Biochemist: This site on Artemia salina elongation factor 1-beta mixes aromatic rings and aliphatic patches with acidic loops and basic side chains. How does a binder cover the greasy parts while satisfying the polar ones?

The target is: ANIDLKAEKGQEQLNELLANKSYLQGYEPSQEDVAAFNQLNKAPSDKFPYLLRWYKHISSFSDAEKKGFPGIPTSASKEEDDDVDLFGSDEEDEEAEKIKAERMKAYSDKKSKKPAIVAKSSVILDIKPWDDETDMAEMEKLVRSVQMDGLVWGAAKLIPLAYGIKKLSIMCVVEDDKVSIDELQEKISEFEDFVQSVDIAAFNKV

The starting 83-residue minibinder is: GKEEVVREFEREVERFGRAVREIGDREEDLRRMLRILRHQMMVIQDLVVRNKRDPEIVRRYFRLLKELHRLRIRVKEMIARNQ

In silico complex, binder last:
Amino acid sequence: ANIDLKAEKGQEQLNELLANKSYLQGYEPSQEDVAAFNQLNKAPSDKFPYLLRWYKHISSFSDAEKKGFPGIPTSASKEEDDDVDLFGSDEEDEEAEKIKAERMKAYSDKKSKKPAIVAKSSVILDIKPWDDETDMAEMEKLVRSVQMDGLVWGAAKLIPLAYGIKKLSIMCVVEDDKVSIDELQEKISEFEDFVQSVDIAAFNKV
Amino acid sequence: GKEEVVREFEREVERFGRAVREIGDREEDLRRMLRILRHQMMVIQDLVVRNKRDPEIVRRYFRLLKELHRLRIRVKEMIARNQ
């Protein structure tokens, strides 16, 4: 049935469908996914988590890759020539432009006027195991063995994830200029026998 | 129902096993497969949470996650051999 994805009710319907499916048709991306993706036009709200999960996935493919997905393109829904409508080029209201300039200047002045203060962030990572047999104490030991200049590990706890399964919730404080959170997540993910995924549960400036 | 959904994913993971055995050495294809496998794992992880009160269903989904992890490792090894 046709679902109107421009309406919130349609997005809710698709979100419910995707709770139990990876793709709209079959087990791999298809032109049906491309058509729905194009109809949405923008990322959905996070109140539709399965739709958002799917949207990010489909979005990760280039236009060339999407063209190669199996199926028959519907109505050339890949929009007409992409002629990137120049954007960023729109003239702004005079008042808006002035406010924008003041914010940019304030940011620049803040950076140049303050002494070099070590900026730090408090990060909570949620680290999920593969199954109920994963040794979570060994996982924590391995996670804590990751050392990076500017990284300090804090408290950790095990939080129930599902029947018999827990995730590791661990805090750290990082110096923003020294520690890449993406690199930290990658290093933790290298413990492939223990770590299925590493998610940022919280991220706050200190 | 829950049983039918998990059976469908069991069939899908079997298909991915065959697809990985038949995939060529083109890096673009291998990296695309990694993205697809990761998406499958994310979907199944959410299904574990949705079915957290049913230990038999959860155990079956975890078995699928282990298989998908094995497939990801295999594809990563194939990419590394092309380096």

Structural biologist: Every structure and binding effect here is inferred by computation, not observed. Edited residues are always the binder's, and the partners they touch are the target's.

Biochemist: Take Phe9 to Thr, Arg35 to Val, Ile36 to Leu and Gln40 to Ser. In order, the originals touch Asn20 and Lys21; Ser60, Phe61 and Glu65; Pro29; and Ser22. Would this raise or lower binding?

Structural biologist: Lower it sharply, the predictions say. The binder shifts and all those contacts go, with Val35 only grazing the target's Tyr50. No single edit can be blamed.

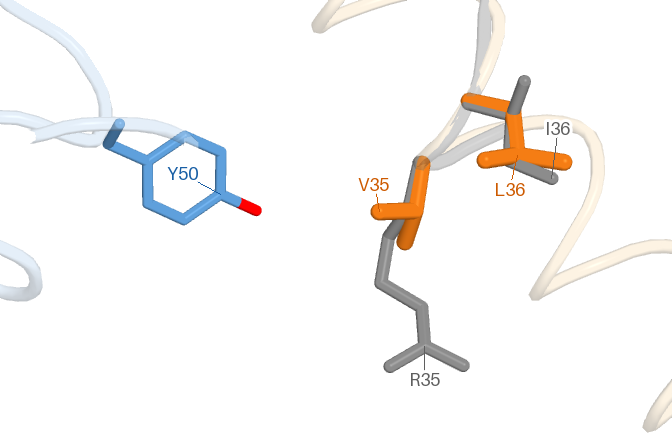
Arg35 to Val and Ile36 to Leu near target Tyr50, with the old binder overlaid on the new pose, old side chains gray, new ones orange and target residues blue. In every panel, a dashed line is a polar contact in that particular model; some don't hold up in repeat predictions, and the text doesn't count them.

Biochemist: Gln40 hydrogen-bonds to Ser22. Would Gln40 to Tyr disrupt binding?

Structural biologist: No, predicted binding looks undisturbed. Tyrosine lies against Ser22 and Tyr23 and bonds to Tyr27's backbone, perhaps an even trade. The start remains our baseline.

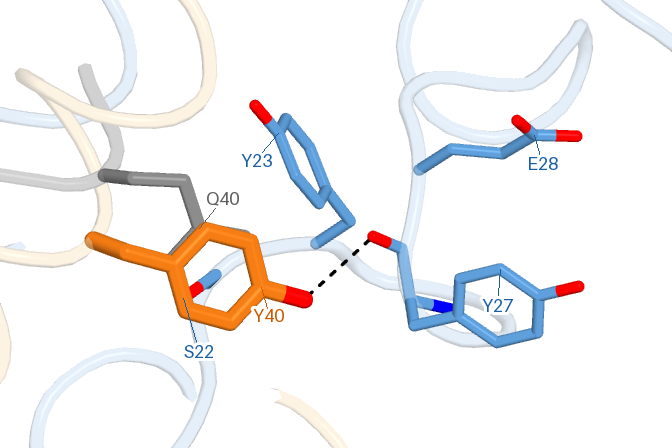
Gln40 to Tyr with target Ser22, Tyr23 and Tyr27.

Biochemist: Asp46 pairs with Arg53, and Lys66 with Asp131 and Glu133. Does combining Gln40 to His, Asp46 to Ile and Lys66 to Gln help or hurt?

Structural biologist: It hurts badly in the model, which finds no reliable binding arrangement. Removing salt bridges may contribute.

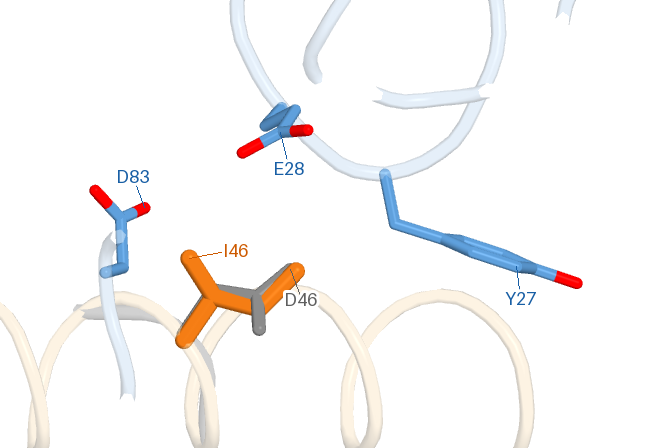
Asp46 to Ile, overlaid near target Tyr27, Glu28 and Asp83.

Biochemist: Phe9 touches Asn20 and Lys21, Gln45 bonds to Gln196, and Phe62 meets Asp131 and Ile165. Tell me if Phe9 to Tyr, Gln45 to Phe and Phe62 to Leu compromise binding.

Structural biologist: They don't; they strengthen predicted binding, and this variant becomes the baseline. Tyr9 hydrogen-bonds to Asn20 and Ser22, Phe45 nestles among Lys128, Pro129, Trp130, Leu161 and Ile165, and Leu62 meets Asp132 and Ile165. Both nonpolar burial and the new bonds plausibly help.

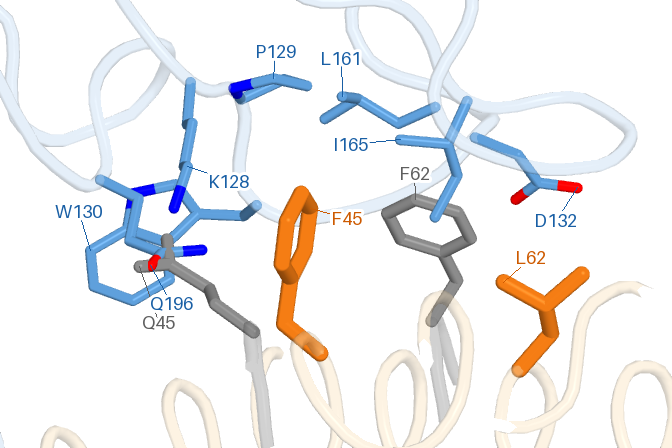
Gln45 to Phe and Phe62 to Leu with target Trp130, Asp132, Leu161 and Ile165.

Biochemist: Arg35 engages Ser60's backbone, Phe61 and Glu65. Does Arg35 to Glu give stronger binding?

Structural biologist: No, modelled binding weakens greatly. The binder moves, leaving Glu35 against the target's Tyr50. Charge reversal probably turns attraction to Glu65 into repulsion.

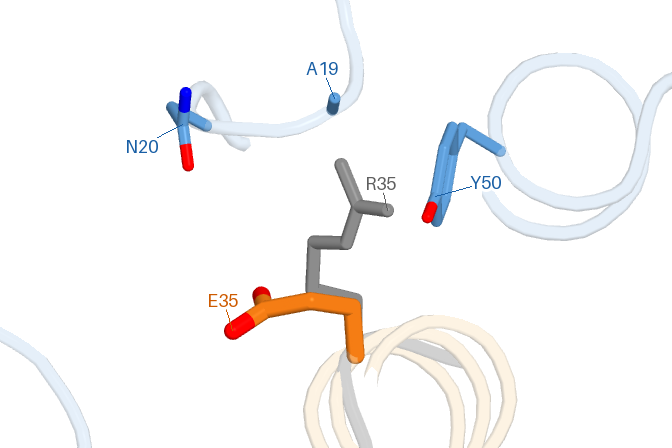
Arg35 to Glu, overlaid near target Ala19, Asn20 and Tyr50.

Biochemist: His39 contacts Ser22, Tyr23, Arg53 and His57, Phe45 covers the Leu161 patch, and His69 grazes Trp130 and Asp131. Would His39 to Asn, Phe45 to Tyr and His69 to Tyr raise or lower binding?

Structural biologist: Lower it steeply, by prediction. Asn39 keeps only His57, Tyr45 trades Pro129 and Leu161 for Gln196, and Tyr69 brushes Asp193. A hydroxyl may suit that greasy patch poorly, but the edits are confounded.

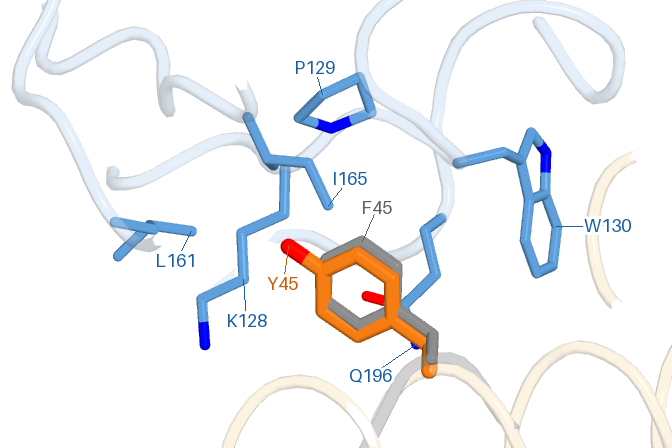
Phe45 to Tyr with target Pro129, Leu161 and Gln196.

Biochemist: Arg21 has no lasting partner, while Met42 touches Arg53 and Gln196. Would Arg21 to Glu, His39 to Arg, Met42 to Arg and Phe45 to Tyr disrupt binding?

Structural biologist: Yes, severe disruption is predicted, and no convincing complex emerges. The new arginines might be repelled by the target's Arg53.

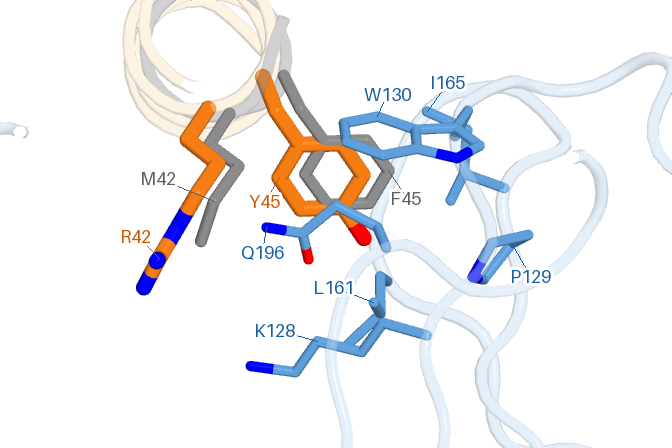
Phe45 to Tyr and Met42 to Arg, overlaid near target Trp130, Leu161 and Gln196.

Biochemist: Lys66 now pairs with Asp132 and Glu133. Does Lys66 to Arg help or hurt?

Structural biologist: Neither, as modelled, so lysine stays. Arginine keeps both salt bridges, suggesting either cation serves.

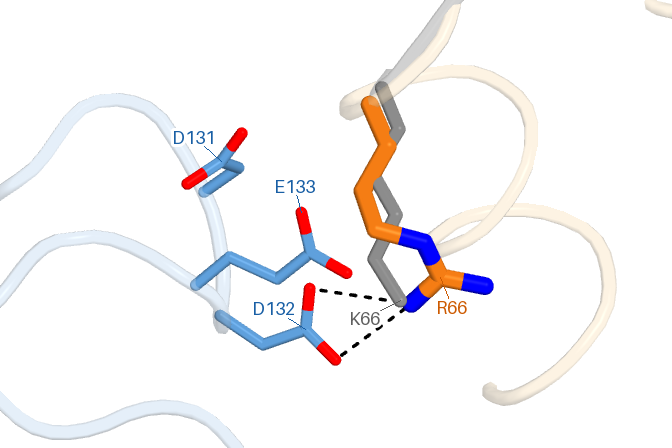
Lys66 to Arg with target Asp131, Asp132 and Glu133.

Biochemist: Tyr9, His39 and Gln40 all bond to Ser22, and Phe45 covers its patch. Tell me if Tyr9 to Ala, His39 to Met, Gln40 to Arg and Phe45 to Trp compromise binding.

Structural biologist: No, predicted binding is intact, and the baseline stands. Ala9 loses contact, but Met39 rests against Ser22, Arg53, Trp54 and His57, Arg40 bonds to Asn20's backbone, and Trp45 covers most of the patch. Gains may offset losses.

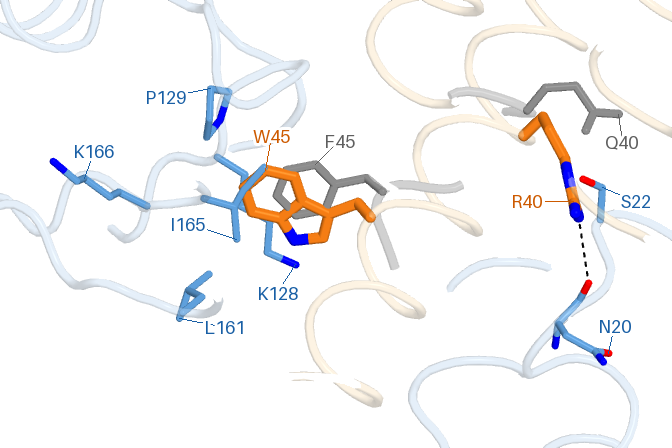
Phe45 to Trp and Gln40 to Arg with target Asn20, Ser22, Leu161 and Ile165.

Biochemist: Gln40 has just its Ser22 bond. Does Gln40 to His alone bring stronger binding?

Structural biologist: Yes, stronger binding is predicted, making this the baseline. Histidine keeps that bond, adds one to Tyr27's backbone and fits against Tyr23 and Tyr27. It seems to combine glutamine's bonding with tyrosine's packing.

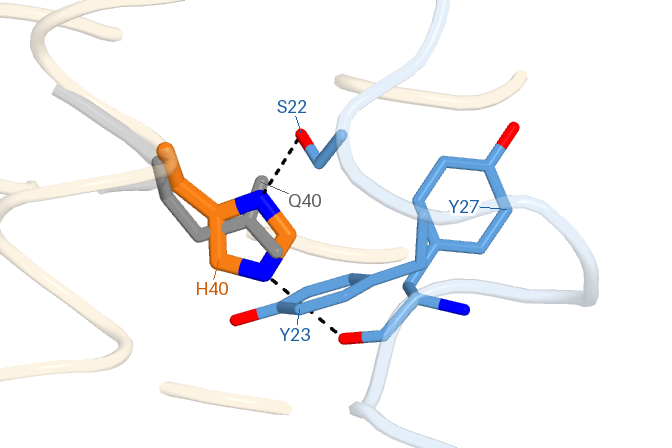
Gln40 to His with target Ser22, Tyr23 and Tyr27.

Biochemist: Glu12 touches Tyr27, Val43 touches Ser22 and Arg53, and Lys66 holds its acidic partners. Would Glu12 to Phe, Val43 to Glu and Lys66 to Arg raise or lower binding?

Structural biologist: A large drop is expected. Phe12 and Arg66 keep those partners, and Glu43 even pairs with Arg53. Stripping water from that carboxylate may cost more than the salt bridge repays.

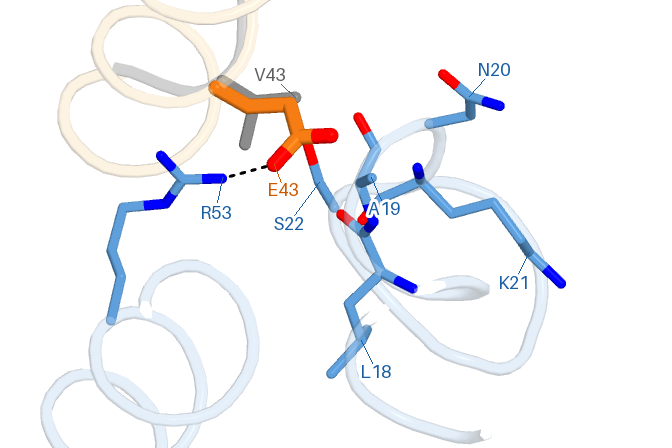
Val43 to Glu with target Lys21, Ser22 and Arg53.

Biochemist: Arg50 touches Ala19, Leu62 meets Asp132 and Ile165, and His69 meets Trp130. Would Arg50 to Ile, Leu62 to Lys and His69 to Tyr disrupt binding?

Structural biologist: Yes, computed binding suffers greatly. The binder's placement is too uncertain for contacts to explain why.

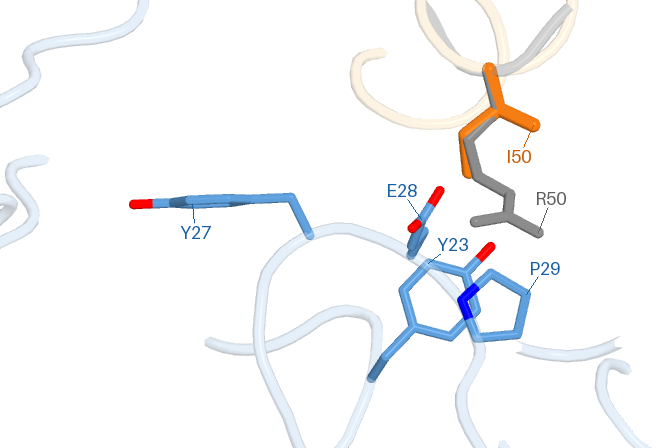
Arg50 to Ile, overlaid near target Tyr23, Tyr27 and Pro29.

Biochemist: Glu12 and, faintly, Phe16 touch Tyr27; Arg38 contacts Trp130 and Gln196; Val48 meets Ile165. Do Glu12 to Asn, Phe16 to Leu, Arg38 to Glu and Val48 to Ile help or hurt?

Structural biologist: They help slightly in the prediction, and all enter the baseline. Partners mostly persist, with Leu16 settling against Tyr27 and Glu38 losing the Gln196 backbone bond. Snugger packing is a possible reason.

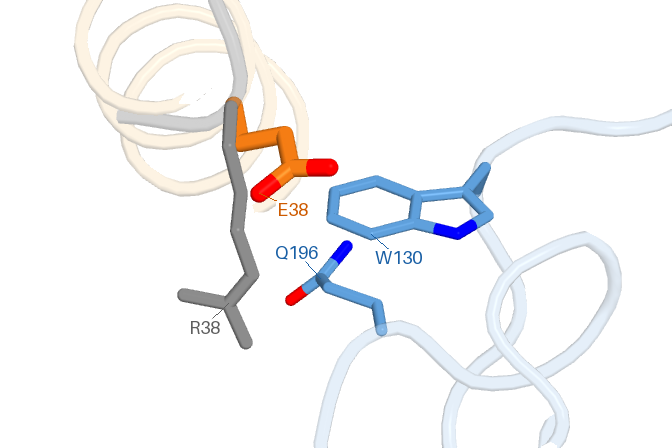
Arg38 to Glu with target Trp130 and Gln196.

Biochemist: Tyr9 bonds to Ser22, Arg15 touches Tyr27, Glu38 touches Trp130, and His69 contacts Trp130 and Asp131. Do Tyr9 to His, Arg15 to Met, Glu38 to Arg and His69 to Lys strengthen binding?

Structural biologist: No, predicted binding weakens slightly. His9 bonds to Asn20 instead, Met15 keeps Tyr27, Arg38 regains Gln196, and Lys69 pairs with Asp131 but leaves Trp130. These exchanges may not quite balance.

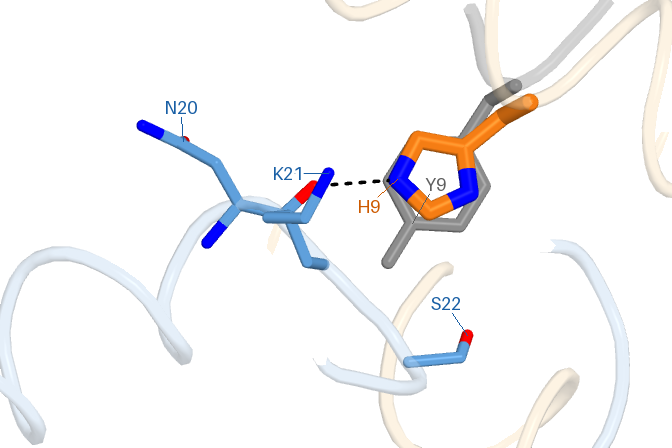
Tyr9 to His with target Asn20, Lys21 and Ser22.

Biochemist: His39 and Val43 both touch Ser22 and Arg53, Ile48 meets Ile165, and Arg72 contacts Trp130 and Glu192. Would His39 to Ser, Val43 to Asp, Ile48 to Phe and Arg72 to Ile raise or lower binding?

Structural biologist: Lower it greatly, as computed. Ser39 and Asp43 engage Arg53 and Phe48 reaches Tyr163, but Ile72 loses Glu192 and the binder's His40 loses its hydrogen bonds. Those losses, or another acid at 43, could be responsible.

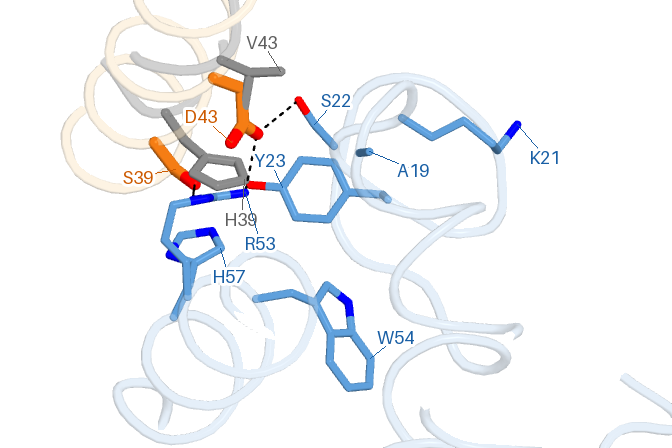
His39 to Ser and Val43 to Asp with target Ser22, Arg53 and His57.

Biochemist: Arg15, Leu16 and His40 all touch Tyr27, and Arg72 bonds to Glu192. Would Arg15 to Leu, Leu16 to Phe, His40 to Asn and Arg72 to Tyr disrupt binding?

Structural biologist: Yes, severely in the model. Leu15 and Phe16 retain Tyr27, but Asn40 keeps only Ser22, and Tyr72 only Trp130. Either loss could matter.

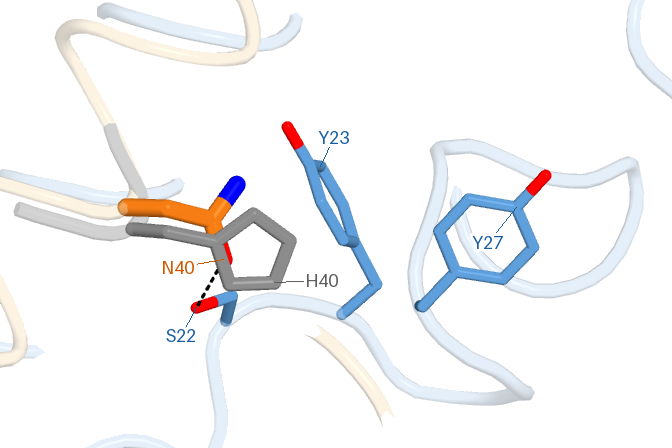
His40 to Asn with target Ser22, Tyr23 and Tyr27.

Biochemist: His39 bonds to Ser22's backbone amid Tyr23, Arg53 and His57. Does His39 to Asn alone help or hurt?

Structural biologist: Neither, by prediction, so histidine stays. Asparagine keeps the backbone bond and adds one to Arg53, probably compensating for reduced packing.

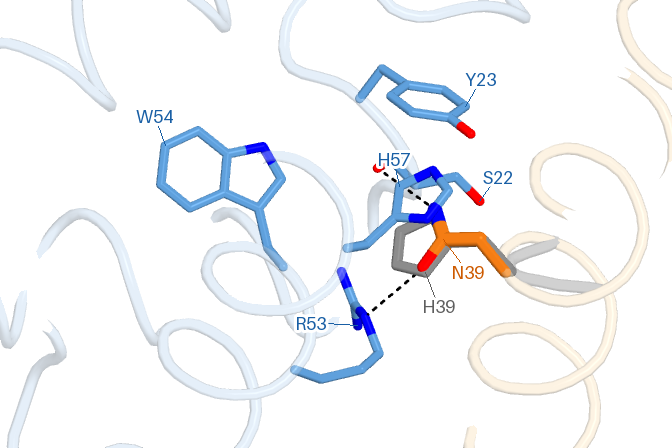
His39 to Asn with target Ser22, Arg53 and His57.

Biochemist: Arg72 lies against Trp130 and bonds to Glu192's backbone. Tell me if Arg72 to Tyr alone compromises binding.

Structural biologist: Yes, predicted binding is badly compromised. Tyr72 holds neither partner, probably lacking arginine's flexible reach. This edit could therefore explain much of the earlier drop in the variant that included it.

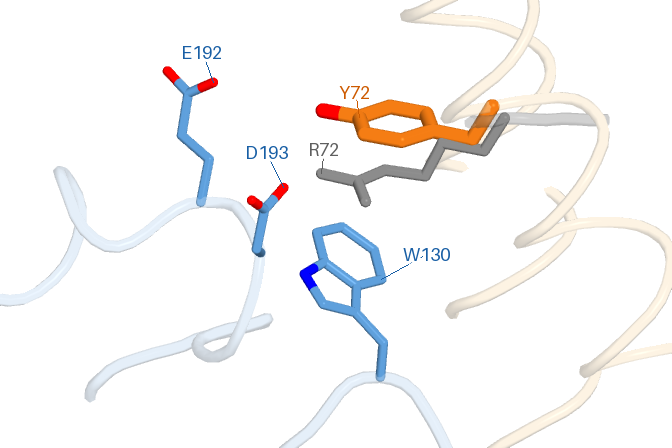
Arg72 to Tyr with target Trp130, Glu192 and Asp193.

Biochemist: The binder's Arg50 bonds to Ala19's backbone and touches the target's Tyr50. Does Arg50 to Ile alone bring stronger binding?

Structural biologist: No; modelled binding about matches the baseline, which stays. Isoleucine still touches Tyr50, so the backbone bond appears dispensable.

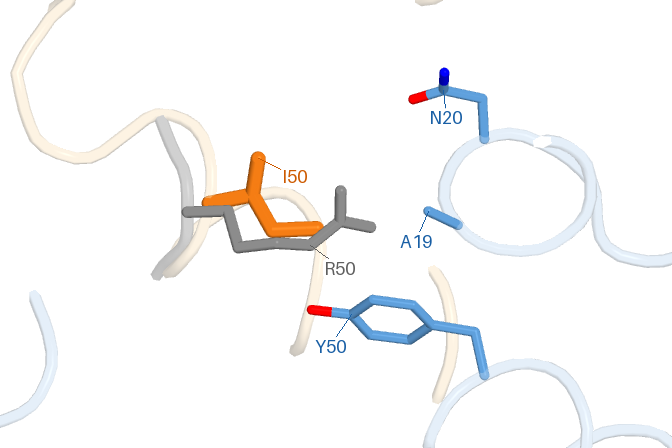
Arg50 to Ile with target Ala19, Asn20 and Tyr50.

Biochemist: Which variant comes out best?

Structural biologist: The one carrying Tyr9, Asn12, Leu16, Glu38, His40, Phe45, Ile48 and Leu62. It is predicted to bind far better than the start, with a confidently modelled interface.

Its sequence is: GKEEVVREYERNVERLGRAVREIGDREEDLRRMLRILEHHMMVIFDLIVRNKRDPEIVRRYLRLLKELHRLRIRVKEMIARNQ

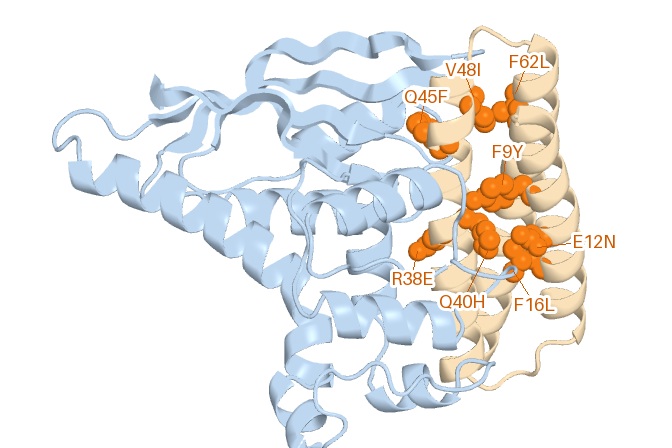
The whole complex, with the target pale blue, the binder pale orange and side chains that differ from the start as orange spheres.

Biochemist: So what does this target want?

Structural biologist: Single edits give the clearest guidance. On the binder's second helix, the predictions favor Arg35 facing the target's Glu65, and His40, a compact ring that hydrogen-bonds to both Ser22 and Tyr27. On the third helix, they favor Arg72 spanning Trp130 and Glu192's backbone.

Grouped edits suggest, less firmly, an aromatic such as Phe45 against Leu161 and Ile165, a hydrogen-bonding Tyr9 beside Ser22, and a small nonpolar residue at 43. There is latitude for lysine or arginine at 66, histidine or asparagine at 39, and arginine or isoleucine at 50.

The predictions disfavor glutamate at 35 and tyrosine at 72. They may also disfavor tyrosine at 45 or 69, arginines crowding the target's Arg53, and acids at 43, even when these form a salt bridge.